Substitutions in a nanobody directed at an alphaproteobacterial ATPase

The target is an ATPase from Alphaproteobacteria, possibly a single domain of it: MRANMQNGTLIKTIFLKATPEKVWSYLTEADKLGEWFHPAKENLKAGSSYALKSASEPDPDCKLCWGEVLKANPFDLLIYSFTHDHLAGHETTVRWDLAPVHGGTQLVMTHSGLEEAADPLGMLASHDAGWDKHFGQLREALT

The starting nanobody, numbered sequentially rather than by an antibody scheme, is: EVQLVESGGGLVQAGGSLRLSCVASGIIDGGNMLAWYRQPPGNERDWVATIVFTYTNYADSVKGRFTVSRDNAKNTLYLQMNSLEPEDTATYYCWDYLDQIWGQGTLVTVSS

Here is the predicted structure of the unmutated complex.
């Protein structure tokens, strides 16, 4: 083997022109999440359940994904569990690491646990594509 | 920009079958997660079935009776519904996870 790989974990690094404080607000505030991902009912805070909803008609209250906020260290680290119907309630973990870089923010997303789902390739491929689309929207929202 | 249009709903007697279609205005490929949901009258929208690549999964209430499939050449998602029960009465919606859009829905009424 040429290198050890962490199989079944999505790792995405992006660089944003916004400060860690502003990036954090887009990861945790209910309406700002809706600008690039999905709106939440309430801001995300440690120790609380969360649900992300569809912004689109016809059912604005239909939750698309949900979990528990496991850690929220402002401007630094956000960790939440993550599941939806298509994972059949199988729990995964999404971790966000923020660091200041040259007046902007390095944002690293680590999404683990998808490989333990019933169709690991399908879950990995669909979430890989979905996160790329969401990150494009995040960059646009923060410019 | 992408639109989804469901069709194939109608009135059917219990025990009957229907096939729903969802036509997308854009390309639906194997890596896009597509799903069917349904909203019974006066109730919340519930997940029914999902397809990504060749993987399919179903809500317990429809397992063995419903089959989701797709025809990528026609940009169409299907739901074959067999052995229908009155509890299957709902407006059925398709969902495209990559584009984050719902269709307009098609009504299925199952009479006893």
């Amino acid at each position: 083997m040429r290198a050890n790989m962490q199989n079944g974990t999505l790792i995405k690094t992006i660089f944003l022109k916004a400060t860690p404080e502003k990036v954090w607000s887009y990861l945790t505030e209910a309406d700002k999440l809706g600008e690039w991902f999905h709106p939440a009912k309430e801001n995300l805070k440690a120790g609380s359940s969360y649900a992300l909803k569809s912004a689109s008609e016809p059912d604005p209250d239909c939750k698309l994904c949900w979990g528990e906020v496991l850690k929220a260290n402002p401007f630094d680290l956000l960790i939440y569990s993550f599941t939806h119907d298509h994972l059949a309630g199988h729990e995964t973990t999404v971790r966000w690491d923020l660091a200041p870089v040259h007046g902007g923010t390095q944002l690293v997303m680590t999404h683990s646990g998808l490989e333990e789902a019933a169709d690991p390739l399908g879950m990995l491929a669909s979430h890989d594509a979905g996160w790329d689309k969401h990150f494009g929207q995040l960059r646009e929202a923060l410019t | 920009e992408v639109q989804l249009v469901e069709s194939g709903g109608g009135l059917v007697q219990a025990g009957g079958s229907l096939r729903l279609s969802c036509v997308a205005s854009g390309i639906i490929d194997g890596g896009n997660m597509l799903a069917w949901y349904r909203q019974p009258p006066g109730n919340e929208r519930d997940w029914v079935a999902t397809i990504v690549f060749t993987y399919t999964n179903y809500a317990d209430s429809v397992k063995g009776r419903f089959t989701v499939s797709r025809d990528n050449a026609k940009n169409t998602l299907y739901l074959q519904m067999n052995s229908l029960e009155p509890e299957d009465t709902a407006t059925y919606y398709c969902w495209d996870y990559l584009d984050q859009i719902w269709g307009q829905g098609t009504l299925v009424t199952v009479s006893s």

All structures and binding outcomes here are computed predictions, not measurements.

The first candidate, T50R, replaces a CDR2 threonine that hydrogen-bonds to and rests against target His86. Against the baseline, here the starting design, it is predicted to be a far poorer binder. The model cannot place it reliably on the target, which suggests that a long, charged side chain cannot stand in for the compact hydroxyl group beside the histidine.

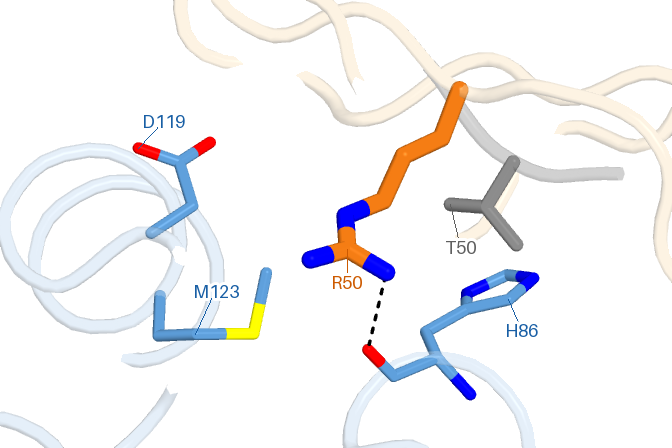
T50R is shown with the old side chain in gray, the new one in orange, and target His86, Asp119 and Met123 in blue. Each close-up shows one of several predicted models, with close polar atoms joined by dashes; the text goes by what most predictions agree on, which may be fewer bonds.

F53R changes a CDR2 phenylalanine that lies against Gly122 and Ala125 on a target helix. With arginine in place, the nanobody is expected to bind worse. No dependable binding mode emerges. Glycine and alanine probably leave a shallow, nonpolar patch that suits a flat ring better than a charge.

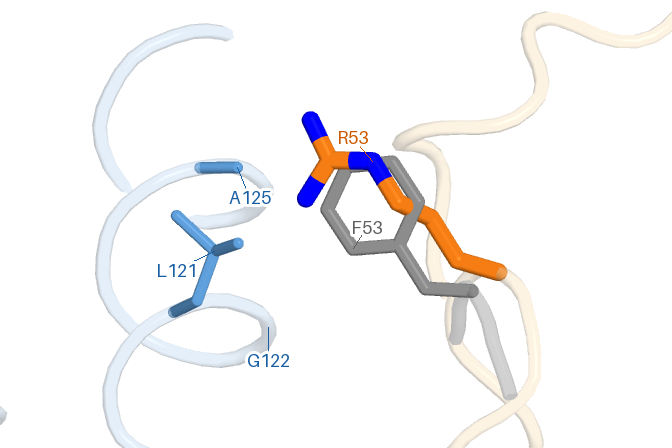
F53R is laid onto the earlier design's pose, with target Leu121, Gly122 and Ala125.

W95K exchanges the CDR3 tryptophan that contacts target Leu64. The predicted result is a large loss of binding. The complex is left uncertain, plausibly because lysine lacks the broad hydrophobic face of the indole and brings a charge that is costly to bury.

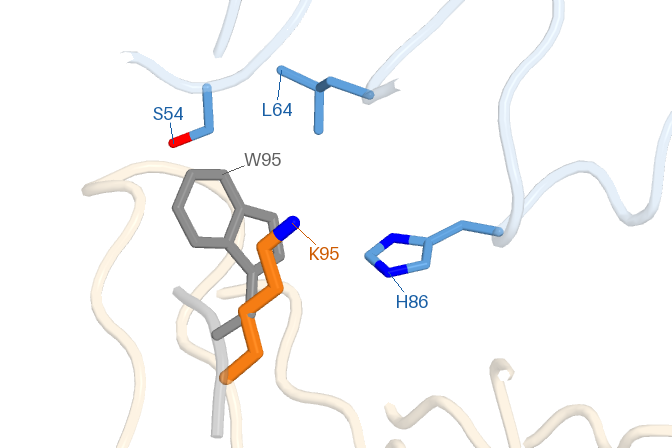
W95K is shown with target Ser54, Leu64 and His86.

T50Y returns to the threonine that bonds to target His86. The substitution weakens predicted binding, though less severely than arginine does. Again the nanobody has no reliable placement. Tyrosine retains a hydroxyl but carries it much farther from the backbone, so size and reach appear to matter here.

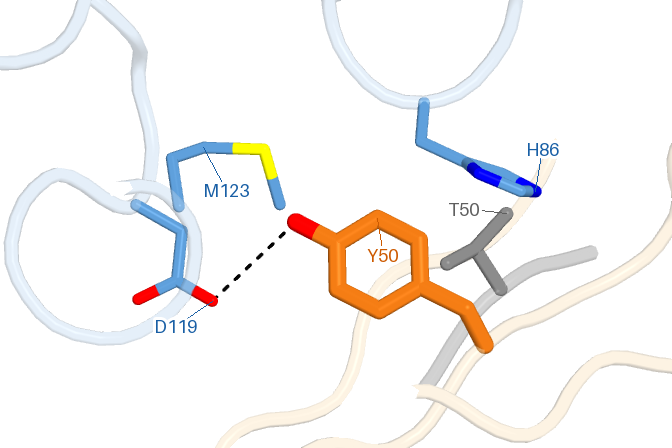
T50Y is shown with target His86, Asp119 and Met123.

Y55I alters a CDR2 tyrosine that rests on target loop residues Ala118 and Asp119. Once it is introduced, the modelled interaction weakens sharply. Isoleucine's branching close to the backbone may disturb CDR2, but there is no trustworthy pose to confirm this.

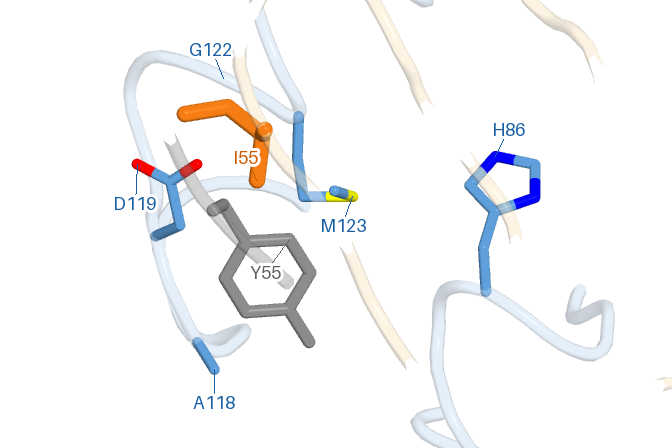
Y55I is shown with target His86, Ala118, Asp119, Gly122 and Met123.

Y97M replaces a CDR3 tyrosine that touches and hydrogen-bonds to target His86. Against the baseline, it is predicted to leave binding about the same, and the starting design stays. Methionine lies against target Ser126 and His127 instead. These contacts may offset the lost bond, or the tyrosine may contribute little overall.

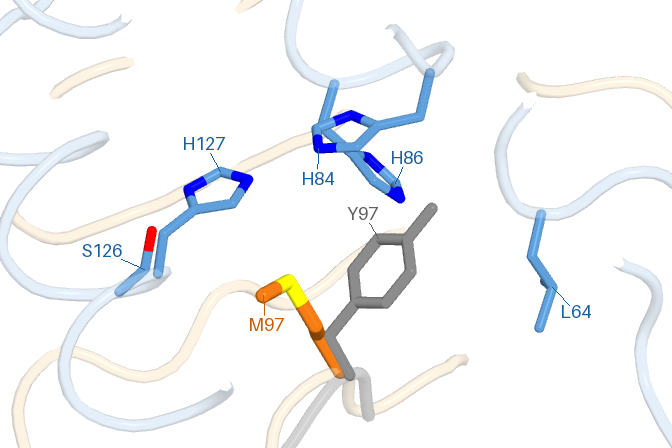
Y97M is shown with target Leu64, His84, His86, Ser126 and His127.

Y97G removes the same side chain altogether, along with its bond to target His86. With glycine in place, the nanobody is expected to bind better, and this candidate becomes the baseline. Gly97 makes no lasting contact, but binder Trp95 now meets target His86, and binder Arg45 gains a backbone hydrogen bond with target Asp59. The extra room or flexibility probably lets neighbouring residues settle against the target in a way that tyrosine and methionine do not allow.

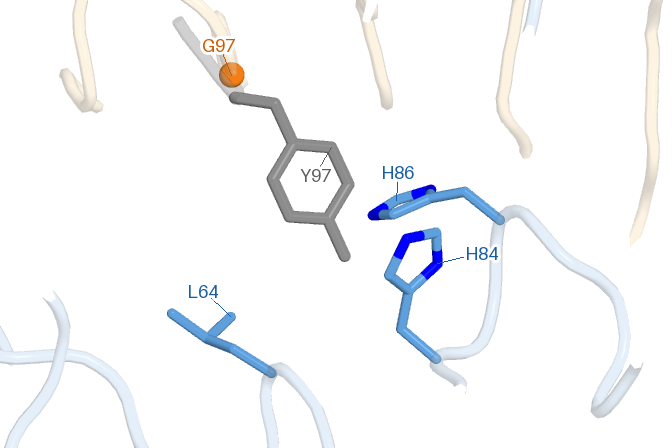
Y97G is shown with target Leu64, His84 and His86.

G31V adds a side chain to a CDR1 glycine that only grazes target Ser126. The prediction is a gain in binding, and Val31 is carried forward. The valine brushes target Ala125, Ser126 and Ala129. A small nonpolar group may suit this alanine-bearing helix face, although such light contacts explain the gain only in part.

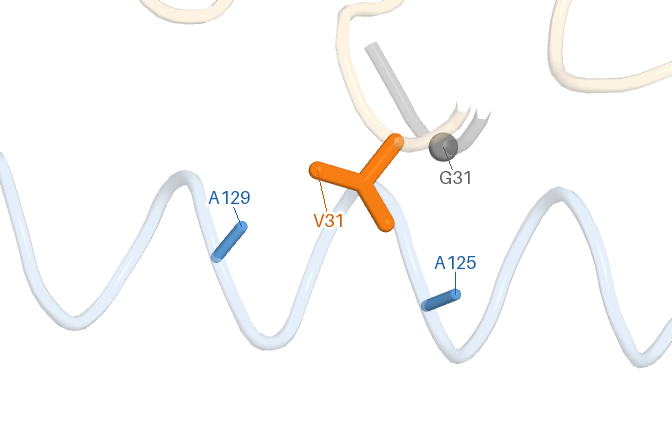
G31V is shown with target Ala125 and Ala129.

V52K changes the CDR2 valine seated against target Gly122 and Ser126. The substitution greatly weakens predicted binding. No convincing arrangement is found, and the likely reason is that this close approach to the helix cannot accommodate a long, charged side chain.

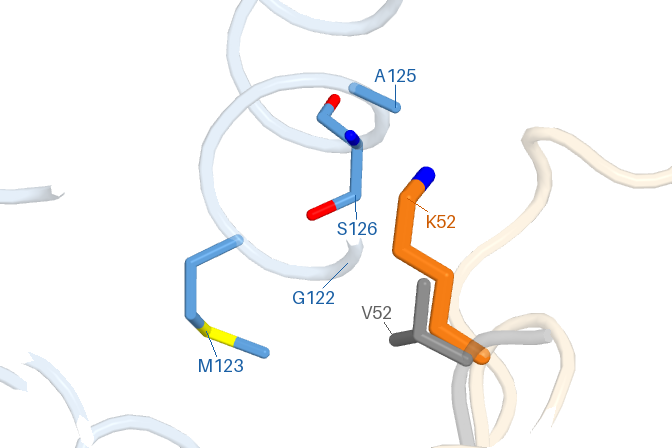
V52K is laid onto the earlier design's pose, with target Gly122, Met123, Ala125 and Ser126.

Y55F takes the hydroxyl from binder Tyr55, which in this baseline touches target Ala118, Asp119 and Met123. The computed call is no real difference, so tyrosine stays. Phenylalanine keeps only the contact with target Asp119, implying that the hydroxyl and the other contacts add little.

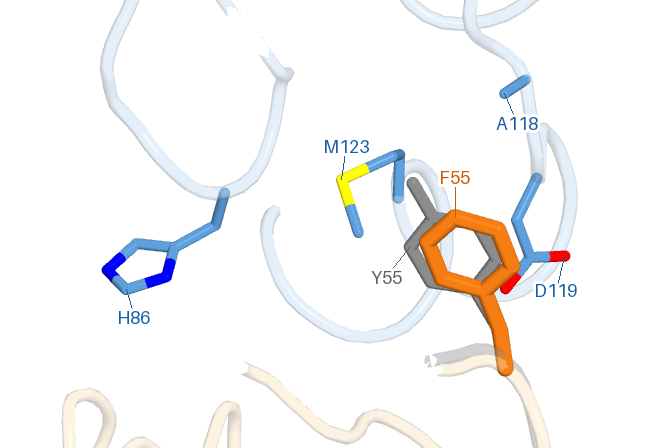
Y55F is shown with target His86, Ala118, Asp119 and Met123.

F53Q + D99R replaces both the CDR2 ring that covers target Leu121, Gly122 and Ala125 and the CDR3 aspartate that forms a salt bridge with target Lys133. Once the pair is introduced, the modelled interaction weakens greatly. The nanobody cannot be positioned with confidence. Lost nonpolar packing and a positive charge facing the lysine are both plausible causes, and this candidate cannot separate them.

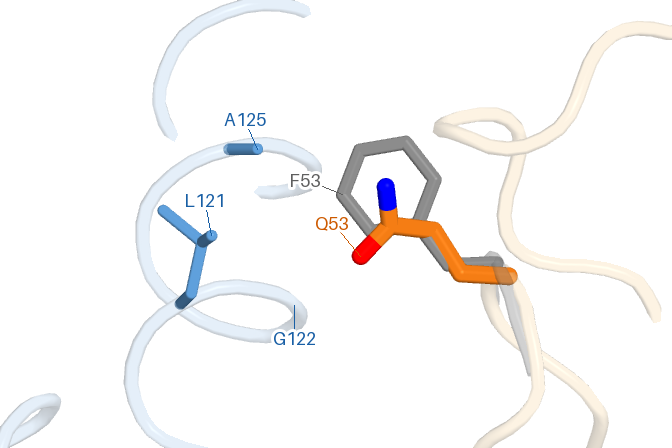
F53Q is shown with target Leu121, Gly122 and Ala125.

Y55N puts a small amide in place of the tyrosine lying on target Ala118, Asp119 and Met123. The candidate is predicted to bind about as well as the baseline and is not retained. Asparagine touches and hydrogen-bonds to target Asp119, perhaps compensating for the lost packing. An aromatic ring thus seems unnecessary here.

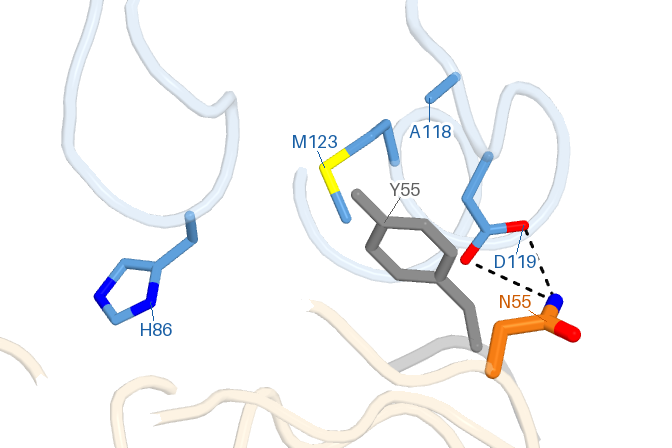
Y55N is shown with target His86, Ala118, Asp119 and Met123.

T54D changes a CDR2 threonine that has no consistent contact with the target. With aspartate in place, the nanobody is expected to bind better, and the substitution joins the baseline. Asp54 also lacks a stable contact. Elsewhere, binder Trp102 comes against target Glu57, while binder Tyr55 leaves target Met123. These shifts do not clearly explain the gain, which may be an indirect effect on loop shape.

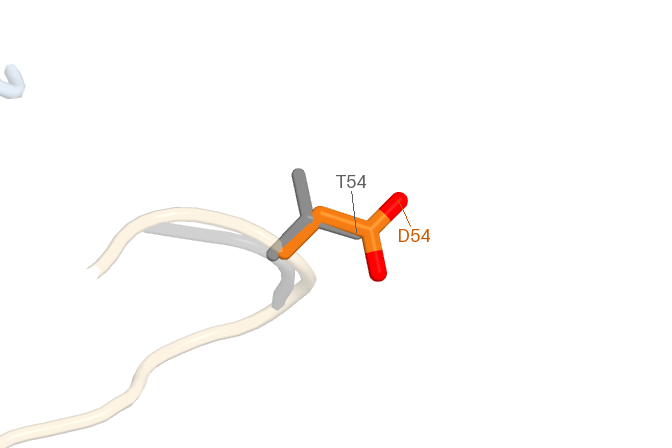
T54D is shown with no target residue close enough to be drawn.

Y55P + Q100S replaces the CDR2 tyrosine, now resting only on target Asp119, and a CDR3 glutamine that touches and hydrogen-bonds to target His38. The predicted result is a gain, and both substitutions are kept. Neither new residue holds a contact with the target. In the binder's framework, however, Tyr37 gains a hydrogen bond to target Asp85, and Trp47 reaches target His86. Binder Val31 loses target Ala129, binder Met33 loses target His84, and binder Glu44 now sits near the like charge of target Asp59 instead of Asp61. The pattern suggests that the nanobody shifts its seating, but neither substitution can be credited alone.

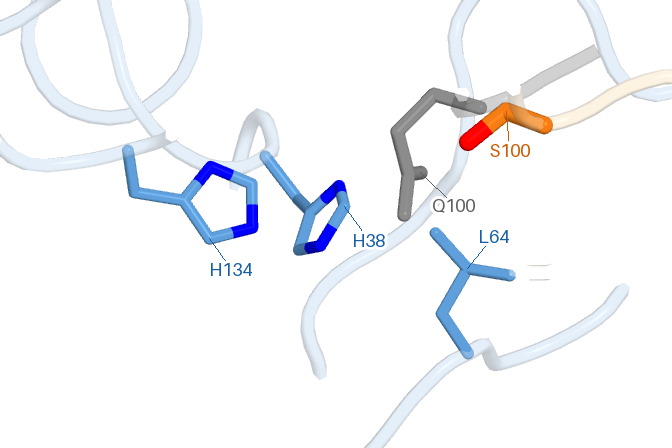
Q100S is shown with target His38, Leu64 and His134.

T50D places a carboxylate at the CDR2 threonine, which still contacts and bonds to target His86. The substitution severely weakens predicted binding, and no reliable complex results. Since aspartate is close to threonine in size, bulk cannot account for every loss at this position. The site probably needs a side chain that is both small and neutral.

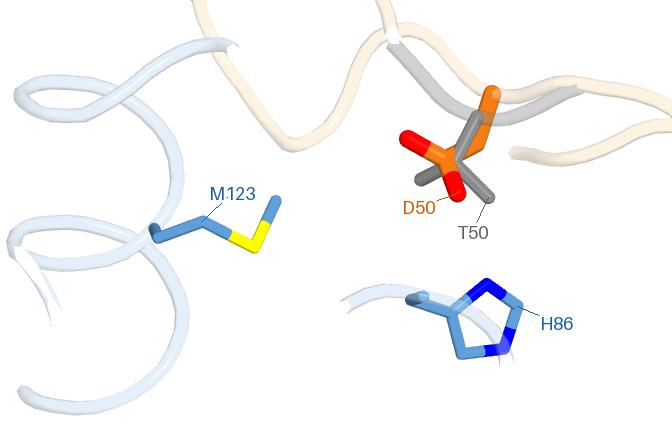
T50D is laid onto the earlier design's pose, with target His86 and Met123.

D54E lengthens binder Asp54, which now touches target Asp119 and forms a backbone hydrogen bond with it despite their like charges. The computed call is no appreciable difference, so aspartate stays. Glutamate keeps the bond and the packing without the close approach of charges. The backbone interaction may therefore matter more than the exact position of the carboxylate.

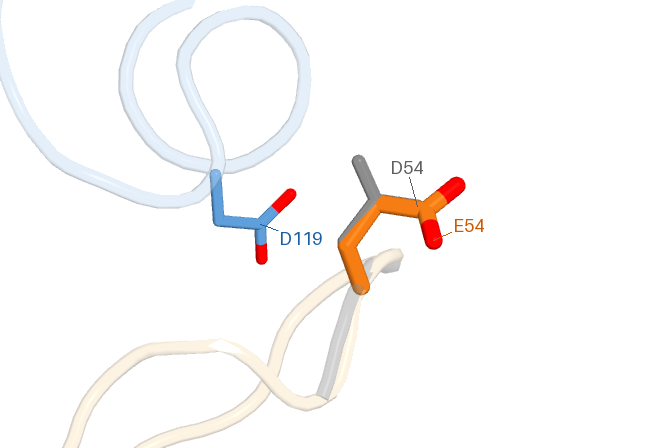
D54E is shown with target Asp119.

The best design overall carries G31V + T54D + Y55P + Y97G + Q100S. It is predicted to bind far better than the starting nanobody, and its interface is modelled with confidence.

Its sequence is: EVQLVESGGGLVQAGGSLRLSCVASGIIDGVNMLAWYRQPPGNERDWVATIVFDPTNYADSVKGRFTVSRDNAKNTLYLQMNSLEPEDTATYYCWDGLDSIWGQGTLVTVSS

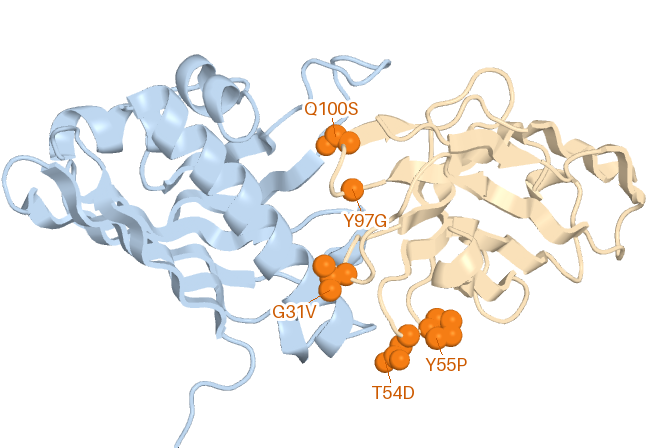
The whole final complex is shown with the target in pale blue, the binder in pale orange, and side chains that differ from the start as orange spheres.

The predictions favor a binder that surrounds target His86 and covers the helix running through target Leu121 to Ser126. The binder's Met33, Tyr37, Trp47, Thr50 and Trp95 enclose the histidine, with a small, neutral hydroxyl side chain preferred at position 50 and a large aromatic one over lysine at 95. Along the helix, the preference is for nonpolar binder residues: valine at 31 and 52, and phenylalanine at 53. The binder's CDR2 also holds target Asp119 through backbone hydrogen bonds at positions 52 to 54, while its Leu98 and Trp102 bond to target Lys133 and Glu57, respectively.

Around this core, the predictions favor glycine at binder position 97, either acidic residue at 54, and proline at 55 together with serine at 100, so a side chain that makes a hydrogen bond is not always worth keeping. They disfavor charge or bulk at 50, positive charge at 52, 53 or 95, isoleucine at the otherwise tolerant position 55, and the combination F53Q + D99R.